The site on transmembrane protein 14C from Puccinia posed a mixed chemical problem. Its helices presented a long, largely nonpolar face of valine, leucine and methionine, with lysine and arginine at the edges. A binder had to fit the greasy middle while accommodating the charged borders. Nothing here was measured in an experiment; all structures and binding effects were computed.

Target sequence: MPSTSPDYLGFAYGFLVATGGIMGFVKASSVPSLVAGTVSGGLIALGAHRYQQKGKPDLIFGMSVMLTLLMGKRFLASRKMMPAGMTTTLSLVMAVRYGVKLLGK

Starting minibinder, 87 residues: PHKEEKKKKVIKALDKAFKEAKATLAKAKKSKDPKEKKELTAIAQINANAEVIKAAKVIEDDDDDDEVIFKLVKFQFRIQLLNDDVN

The binder's second helix ran along target Val31, Pro32, Val35, Val39, Leu43 and Leu46. An acidic loop passed target Arg50, Lys54 and Lys56, and the third helix followed the target from Asp58 to Arg74. Every substitution was made in the binder, on the running best, which at first was the starting design.

## Variant 1: Val73Ile

Val73Ile left predicted affinity about the same, and the running best was unchanged. Valine had rested against target Gly62, Met63 and Met66; isoleucine traded Met63 for Leu59. The extra carbon apparently shifted the contact without improving it.

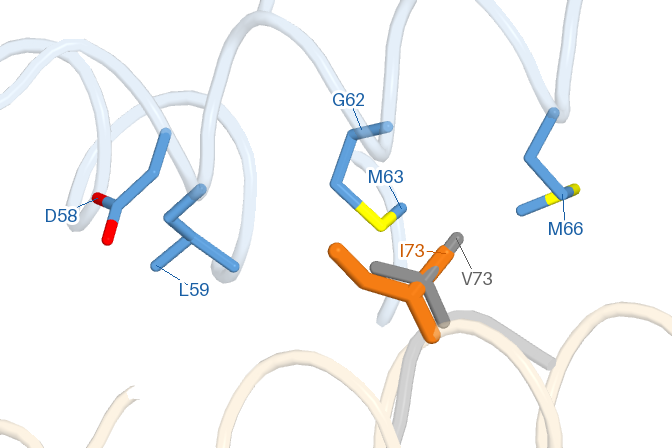
Val73Ile beside target Leu59, Gly62, Met63 and Met66, with the old side chain gray, the new one orange and target residues blue. The close-ups each come from a single predicted structure, whose polar contacts are dashed; the description keeps to bonds found in a majority of the models.

## Variant 2: Val52Ile, Ala56Val, Ile69Leu, Gln80Gly

With Val52Ile, Ala56Val, Ile69Leu and Gln80Gly, predicted affinity was far lower, and the binder could not be placed reliably. Positions 52 and 56 both grew where they had faced target Leu43, and Ile69 had touched target Asp58 and Leu59. Glycine removed the side chain that hydrogen-bonded to target Arg74 and may also have loosened the helix. No single cause was isolated.

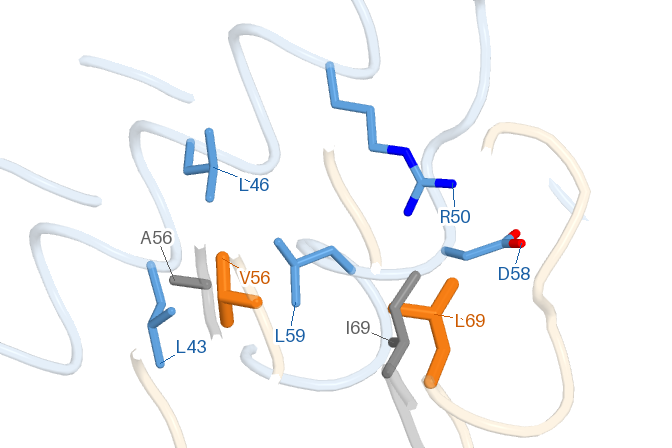
Ile69Leu and Ala56Val near target Leu43, Leu46, Arg50, Asp58 and Leu59.

## Variant 3: Ile46Leu, Ile53Phe, Leu72Phe, Val73Leu

The combination of Ile46Leu, Ile53Phe, Leu72Phe and Val73Leu was computed to be highly unfavorable, leaving the binding mode uncertain. Ile46 had grazed target Val31 and Val35, Ile53 had grazed target Val39, and Leu72 had leaned on target Leu43. All four sites stayed nonpolar, so size or shape was the likelier problem.

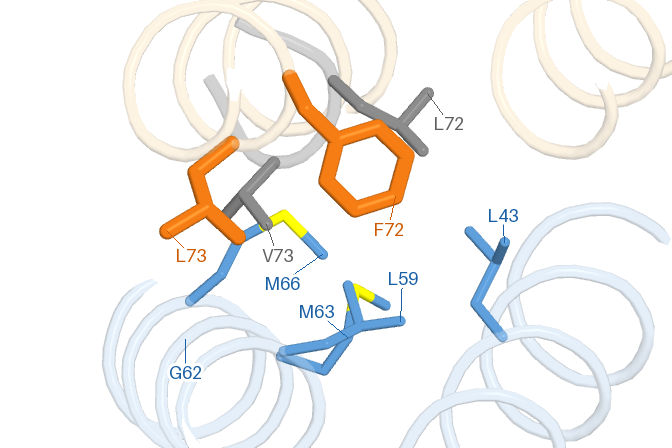
Val73Leu and Leu72Phe with target Leu43, Leu59, Gly62, Met63 and Met66.

## Variant 4: Ile59Phe, Asp62Glu, Ile69Trp, Val73Tyr

Ile59Phe, Asp62Glu, Ile69Trp and Val73Tyr gave a much lower predicted affinity and no dependable complex. Binder Ile59 and Asp62 had made backbone hydrogen bonds with target Arg50. Positions 69 and 73 had lain against the target helix around Leu59 and Gly62, where large rings might have forced the helices apart.

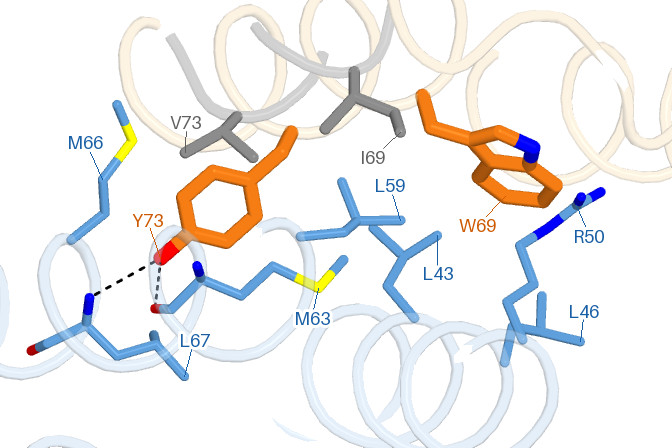
Val73Tyr and Ile69Trp among target Leu43, Arg50, Leu59, Met63 and Met66.

## Variant 5: Ile59Ala, Phe77Val

Together, Ile59Ala and Phe77Val were computed to be strongly unfavorable, with no trustworthy placement on the target. Ile59 had lain against target Arg50, while Phe77 had spanned target Met66, Leu69 and Leu70. Both substitutions removed nonpolar surface, a plausible cost that could not be divided between them.

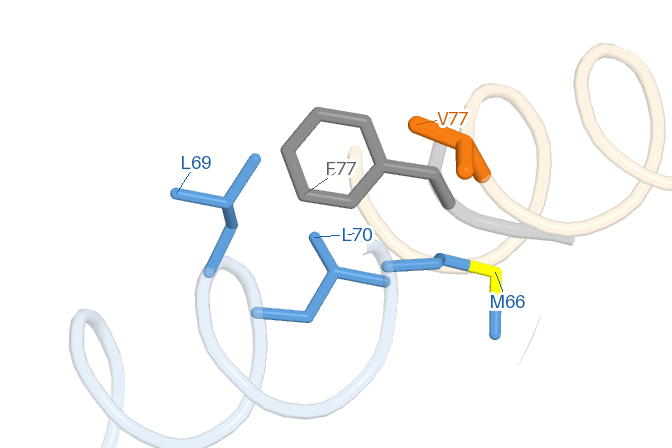
Phe77Val opposite target Met66, Leu69 and Leu70.

## Variant 6: Asn83Leu, Asp84Glu

Predicted affinity was lower with Asn83Leu and Asp84Glu. Leucine lost asparagine's faint contact with target Pro32. Glutamate kept the salt bridge to target Arg74 and added another to Lys73, but binder Gln80 lost its hydrogen bond to Arg74. The Ala42 contact with target Val31 and the Asp64 bridge to target Lys56 also disappeared. These losses may have outweighed the new ion pair.

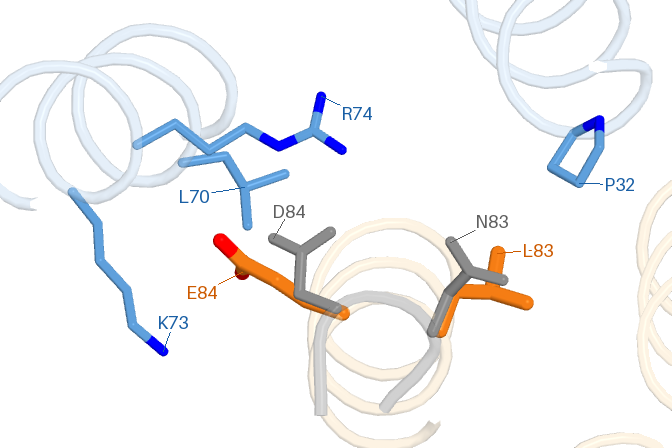
Asp84Glu and Asn83Leu near target Pro32, Leu70, Lys73 and Arg74.

## Variant 7: Gln45Val

Gln45Val was computed to be roughly neutral and was not retained. Valine kept the contact with target Pro32 and added Val35, a natural nonpolar partner. Meanwhile, the binder loop lost its backbone hydrogen bond to target Arg50 and its salt bridge to Lys56, perhaps cancelling the gain.

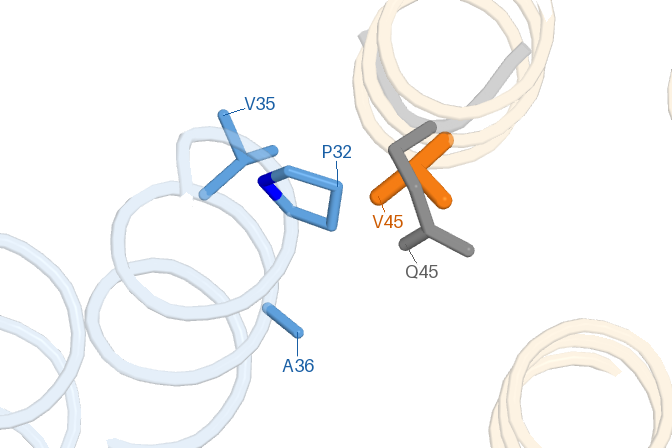
Gln45Val next to target Pro32, Val35 and Ala36.

## Variant 8: Phe77Tyr

Predicted affinity hardly moved with Phe77Tyr, so phenylalanine stayed. Tyrosine covered the same target Met66, Leu69 and Leu70, suggesting that the ring supplied the contact and the hydroxyl added little. Binder Gln76 lost touch with target Met66, and Asp64 with target Lys56.

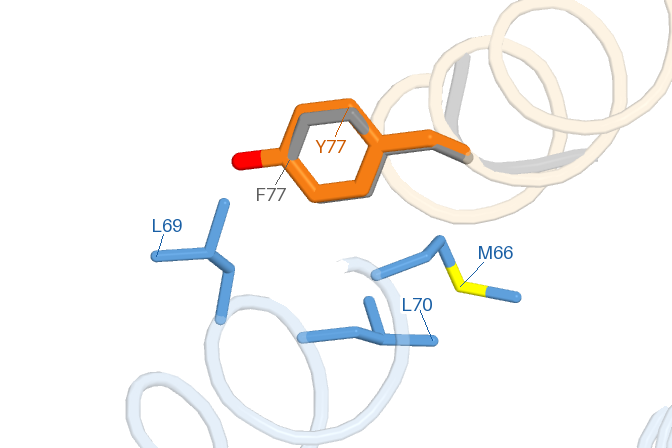
Phe77Tyr facing target Met66, Leu69 and Leu70.

## Variant 9: Ala42Asn, Ile69Leu, Val73Trp, Asn83Phe

For Ala42Asn, Ile69Leu, Val73Trp and Asn83Phe, predicted affinity was far lower and the docking was unreliable. Asparagine put a polar group where alanine had met target Val31, and tryptophan put great bulk opposite target Gly62. Either could have hurt, as could the accompanying substitutions.

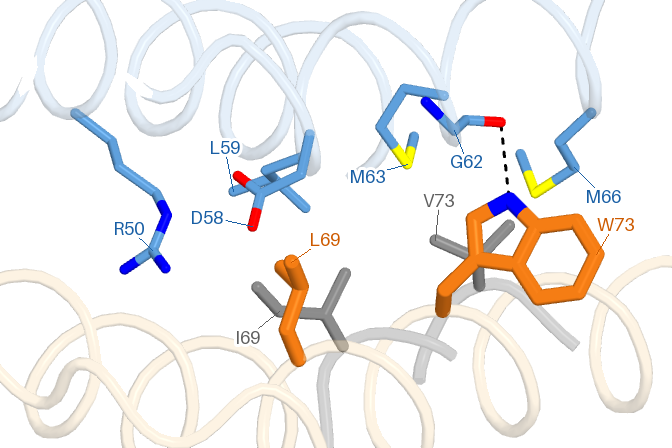
Val73Trp and Ile69Leu beside target Asp58, Leu59, Gly62, Met63 and Met66.

## Variant 10: Gln80Trp

Gln80Trp alone was computed to be severely unfavorable, and no credible bound arrangement emerged. Glutamine had touched target Leu70 while hydrogen-bonding to Arg74, bridging the nonpolar face and its charged border. Tryptophan lacked the amide oxygen that could accept this bond and was probably too large for the space.

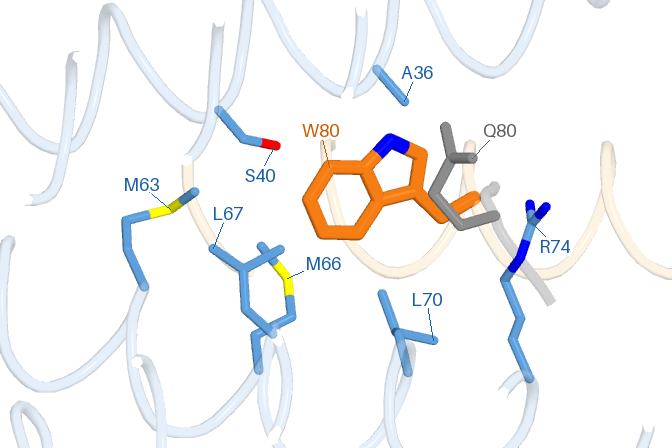
Gln80Trp amid target Ser40, Met66, Leu70 and Arg74.

## Variant 11: Gln45Val, Asp65Pro, Val73Ile, Asn83Glu

With Gln45Val, Asp65Pro, Val73Ile and Asn83Glu, predicted affinity was higher, and all four entered the running best. Val45 again reached target Pro32 and Val35, and Ile73 sat against target Gly62 and Met66. Asp65 had lacked a steady partner, whereas proline rested against target Arg50, which binder Ile59 and Asp62 released. Glu83 only brushed target Pro32 and Arg74, and binder Gln76 gained target Leu43.

Since Gln45Val and Val73Ile had each been neutral alone, the benefit probably involved Pro65, Glu83 or the combination. Proline may have stiffened the loop, while glutamate suited the nearby positive charge.

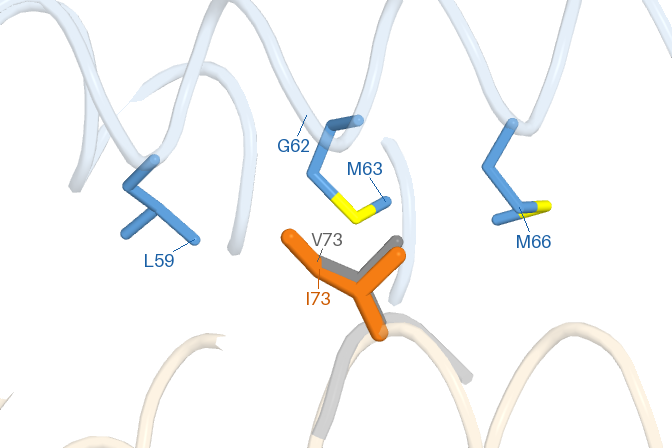
Val73Ile with target Leu59, Gly62, Met63 and Met66.

## Variant 12: Glu60Arg

Glu60Arg was computed to be favorable and was carried forward. In the running best, glutamate had only skimmed target Leu46, His49 and Lys54. Arginine settled against Leu46, probably using its long aliphatic stem, although binder Asp63 lost a backbone hydrogen bond to target Lys56. Charge alone would not have suggested this substitution near a basic border.

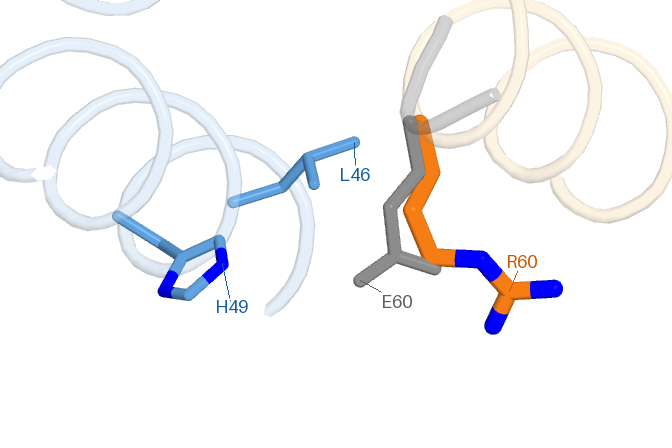
Glu60Arg beside target Leu46 and His49.

## Variant 13: Val52Ala, Asp66Ala

Val52Ala with Asp66Ala gave a higher predicted affinity and became the running best. Valine had contacted target Val39 and Leu43; alanine just grazed Val39, which binder Ile53 now engaged. Asp66 had sat close to the like charge of target Asp58, whereas Ala66 had no lasting target contact. Relief of repulsion and a closer helix fit were both plausible, but neither substitution was tested alone.

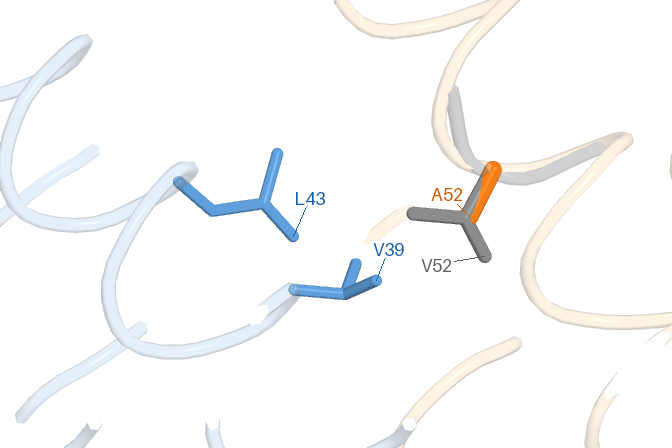
Val52Ala opposite target Val39 and Leu43.

## Variant 14: Val45Gln, Ala50Gly, Pro65Asp, Ile73Met

The set Val45Gln, Ala50Gly, Pro65Asp and Ile73Met was computed to be very unfavorable, with the binder's position unresolved. It reversed the substitutions that had reached target Val35 and Arg50 and placed a longer chain opposite target Gly62. Binder Ala50 had no regular target contact, so any cost of glycine probably came through helix stability.

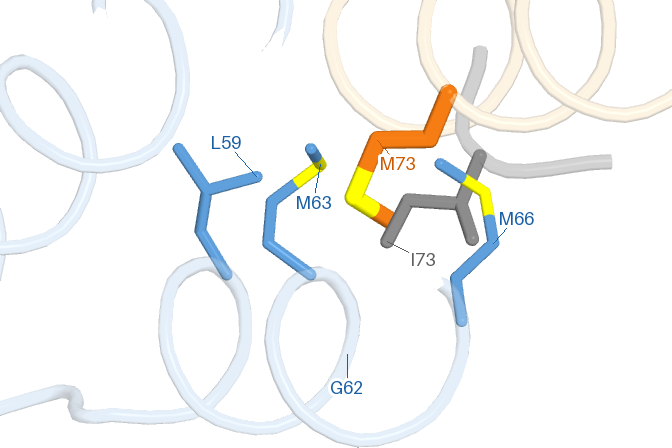
Ile73Met near target Leu59, Gly62, Met63 and Met66.

## Variant 15: Ile73Phe

Predicted affinity was far lower for Ile73Phe, which yielded no convincing complex. Isoleucine had fitted against target Gly62 and Met66. Because glycine has no side chain, it lets a partner helix approach closely, and a rigid ring probably obstructed that approach. This isolated result also made the earlier tyrosine and tryptophan at position 73 more suspect.

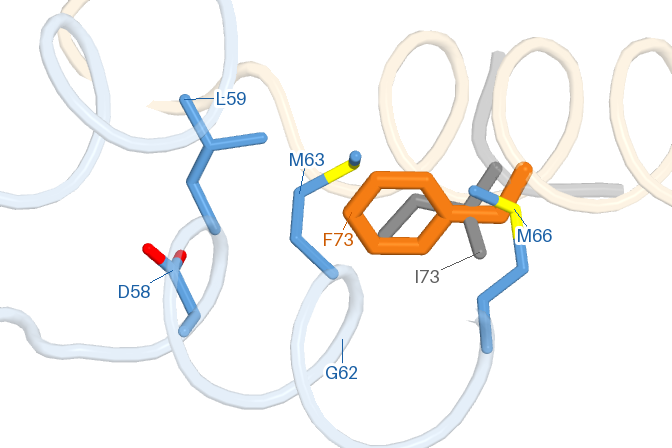
Ile73Phe facing target Asp58, Leu59, Gly62, Met63 and Met66.

## Variant 16: Ala56Leu, Ile59Glu, Ile73Thr, Glu83Trp

Ala56Leu, Ile59Glu, Ile73Thr and Glu83Trp were jointly computed to be highly unfavorable, and the mode of binding was in doubt. Ile59, by now against target Leu46, became charged, and Ile73 became polar beside target Met66. Positions 56 and 83 gained bulk at previously light contacts. Polarity and crowding could both have contributed.

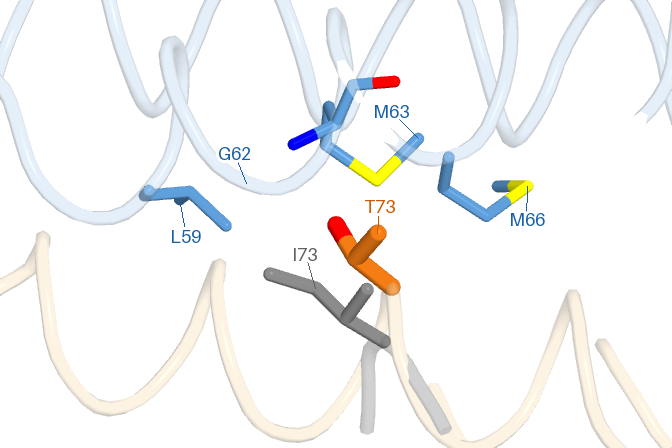
Ile73Thr near target Leu59, Gly62, Met63 and Met66, with the variant laid onto the earlier design's pose.

## Variant 17: Asn49Trp, Ala52Trp, Gln76Val, Gln80Thr

Asn49Trp, Ala52Trp, Gln76Val and Gln80Thr left predicted affinity much lower, without a reliable pose. The tryptophans replaced small residues facing target Val35 and Val39, where they may not have fitted. Shortening the glutamines also put at risk their contacts with target Leu43, Leu70 and Arg74.

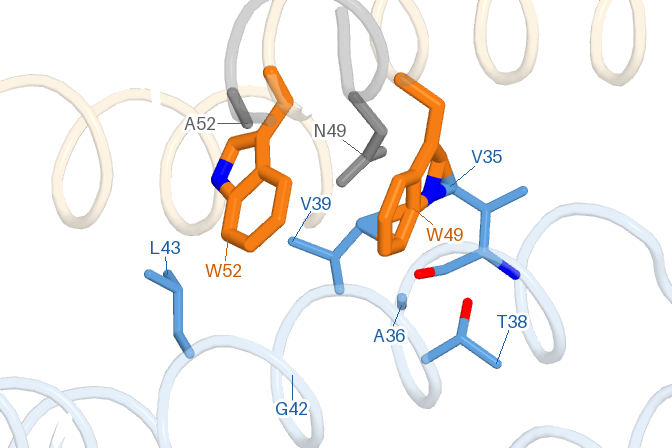
Asn49Trp and Ala52Trp along target Val35, Val39, Gly42 and Leu43.

## Variant 18: Ala42Leu, Asn49Glu, Ile69Val, Leu72Arg

With Ala42Leu, Asn49Glu, Ile69Val and Leu72Arg, predicted affinity was far lower and the interface could not be modelled with confidence. Glutamate and arginine put charges where the binder had met target Val35, Val39 and Leu43, probably a costly burial. Position 42 also grew beside target Val31, and position 69 shrank beside target Arg50 and Leu59.

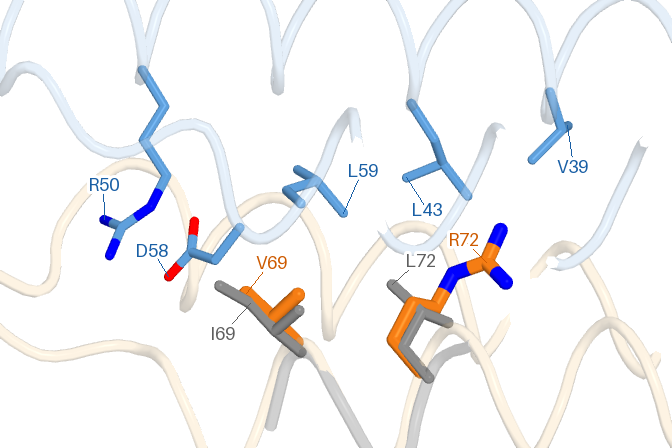
Ile69Val and Leu72Arg near target Leu43, Arg50 and Leu59, with the variant laid onto the earlier design's pose.

## The resulting design

Variant 13 was the best overall, with a confidently modelled interface and a far higher predicted affinity than the start. It carried Gln45Val, Val52Ala, Glu60Arg, Asp65Pro, Asp66Ala, Val73Ile and Asn83Glu.

Final sequence: PHKEEKKKKVIKALDKAFKEAKATLAKAKKSKDPKEKKELTAIAVINANAEAIKAAKVIRDDDDPAEVIFKLIKFQFRIQLLEDDVN

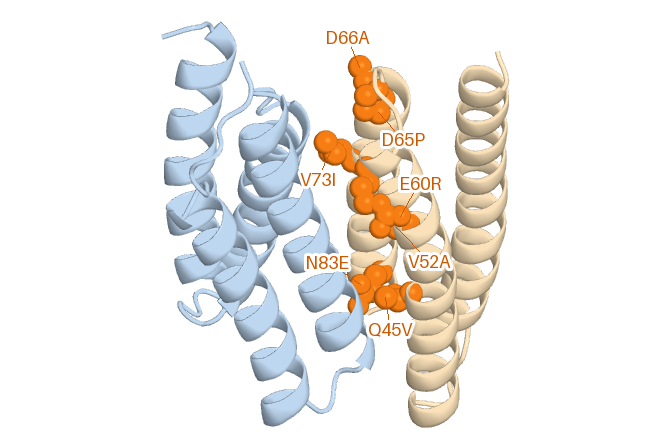
The whole final complex, with the target pale blue, the binder pale orange and side chains that differ from the start as orange spheres.

## What the target asked of a binder

The predictions favored compact, mostly nonpolar side chains along the binder's second helix. Ala42 and Ile46 met target Val31, while Val45, Asn49 and Ile53 covered target Pro32, Val35 and Val39, with a small residue at 52. Ile59 and the long side chain of Arg60 lay against target Leu46.

On the third helix, they favored aliphatic Ile69 and Leu72 against target Leu59 and Leu43, with Gln76 also beside Leu43. Valine or isoleucine suited position 73, opposite target Gly62, and phenylalanine or tyrosine suited position 77, over target Met66, Leu69 and Leu70. At the borders, the preferred design kept Gln80 hydrogen-bonded to target Arg74, Asp84 paired with target Lys73 and Arg74, Pro65 against target Arg50, and a neutral residue at 66 near target Asp58.

The clearest things to avoid, each isolated in the predictions, were phenylalanine at 73 and tryptophan at 80. Weaker evidence from combined substitutions argued against other added bulk in the middle of the interface, charges facing the nonpolar patch, glycine within the helices and loss of the ring at 77.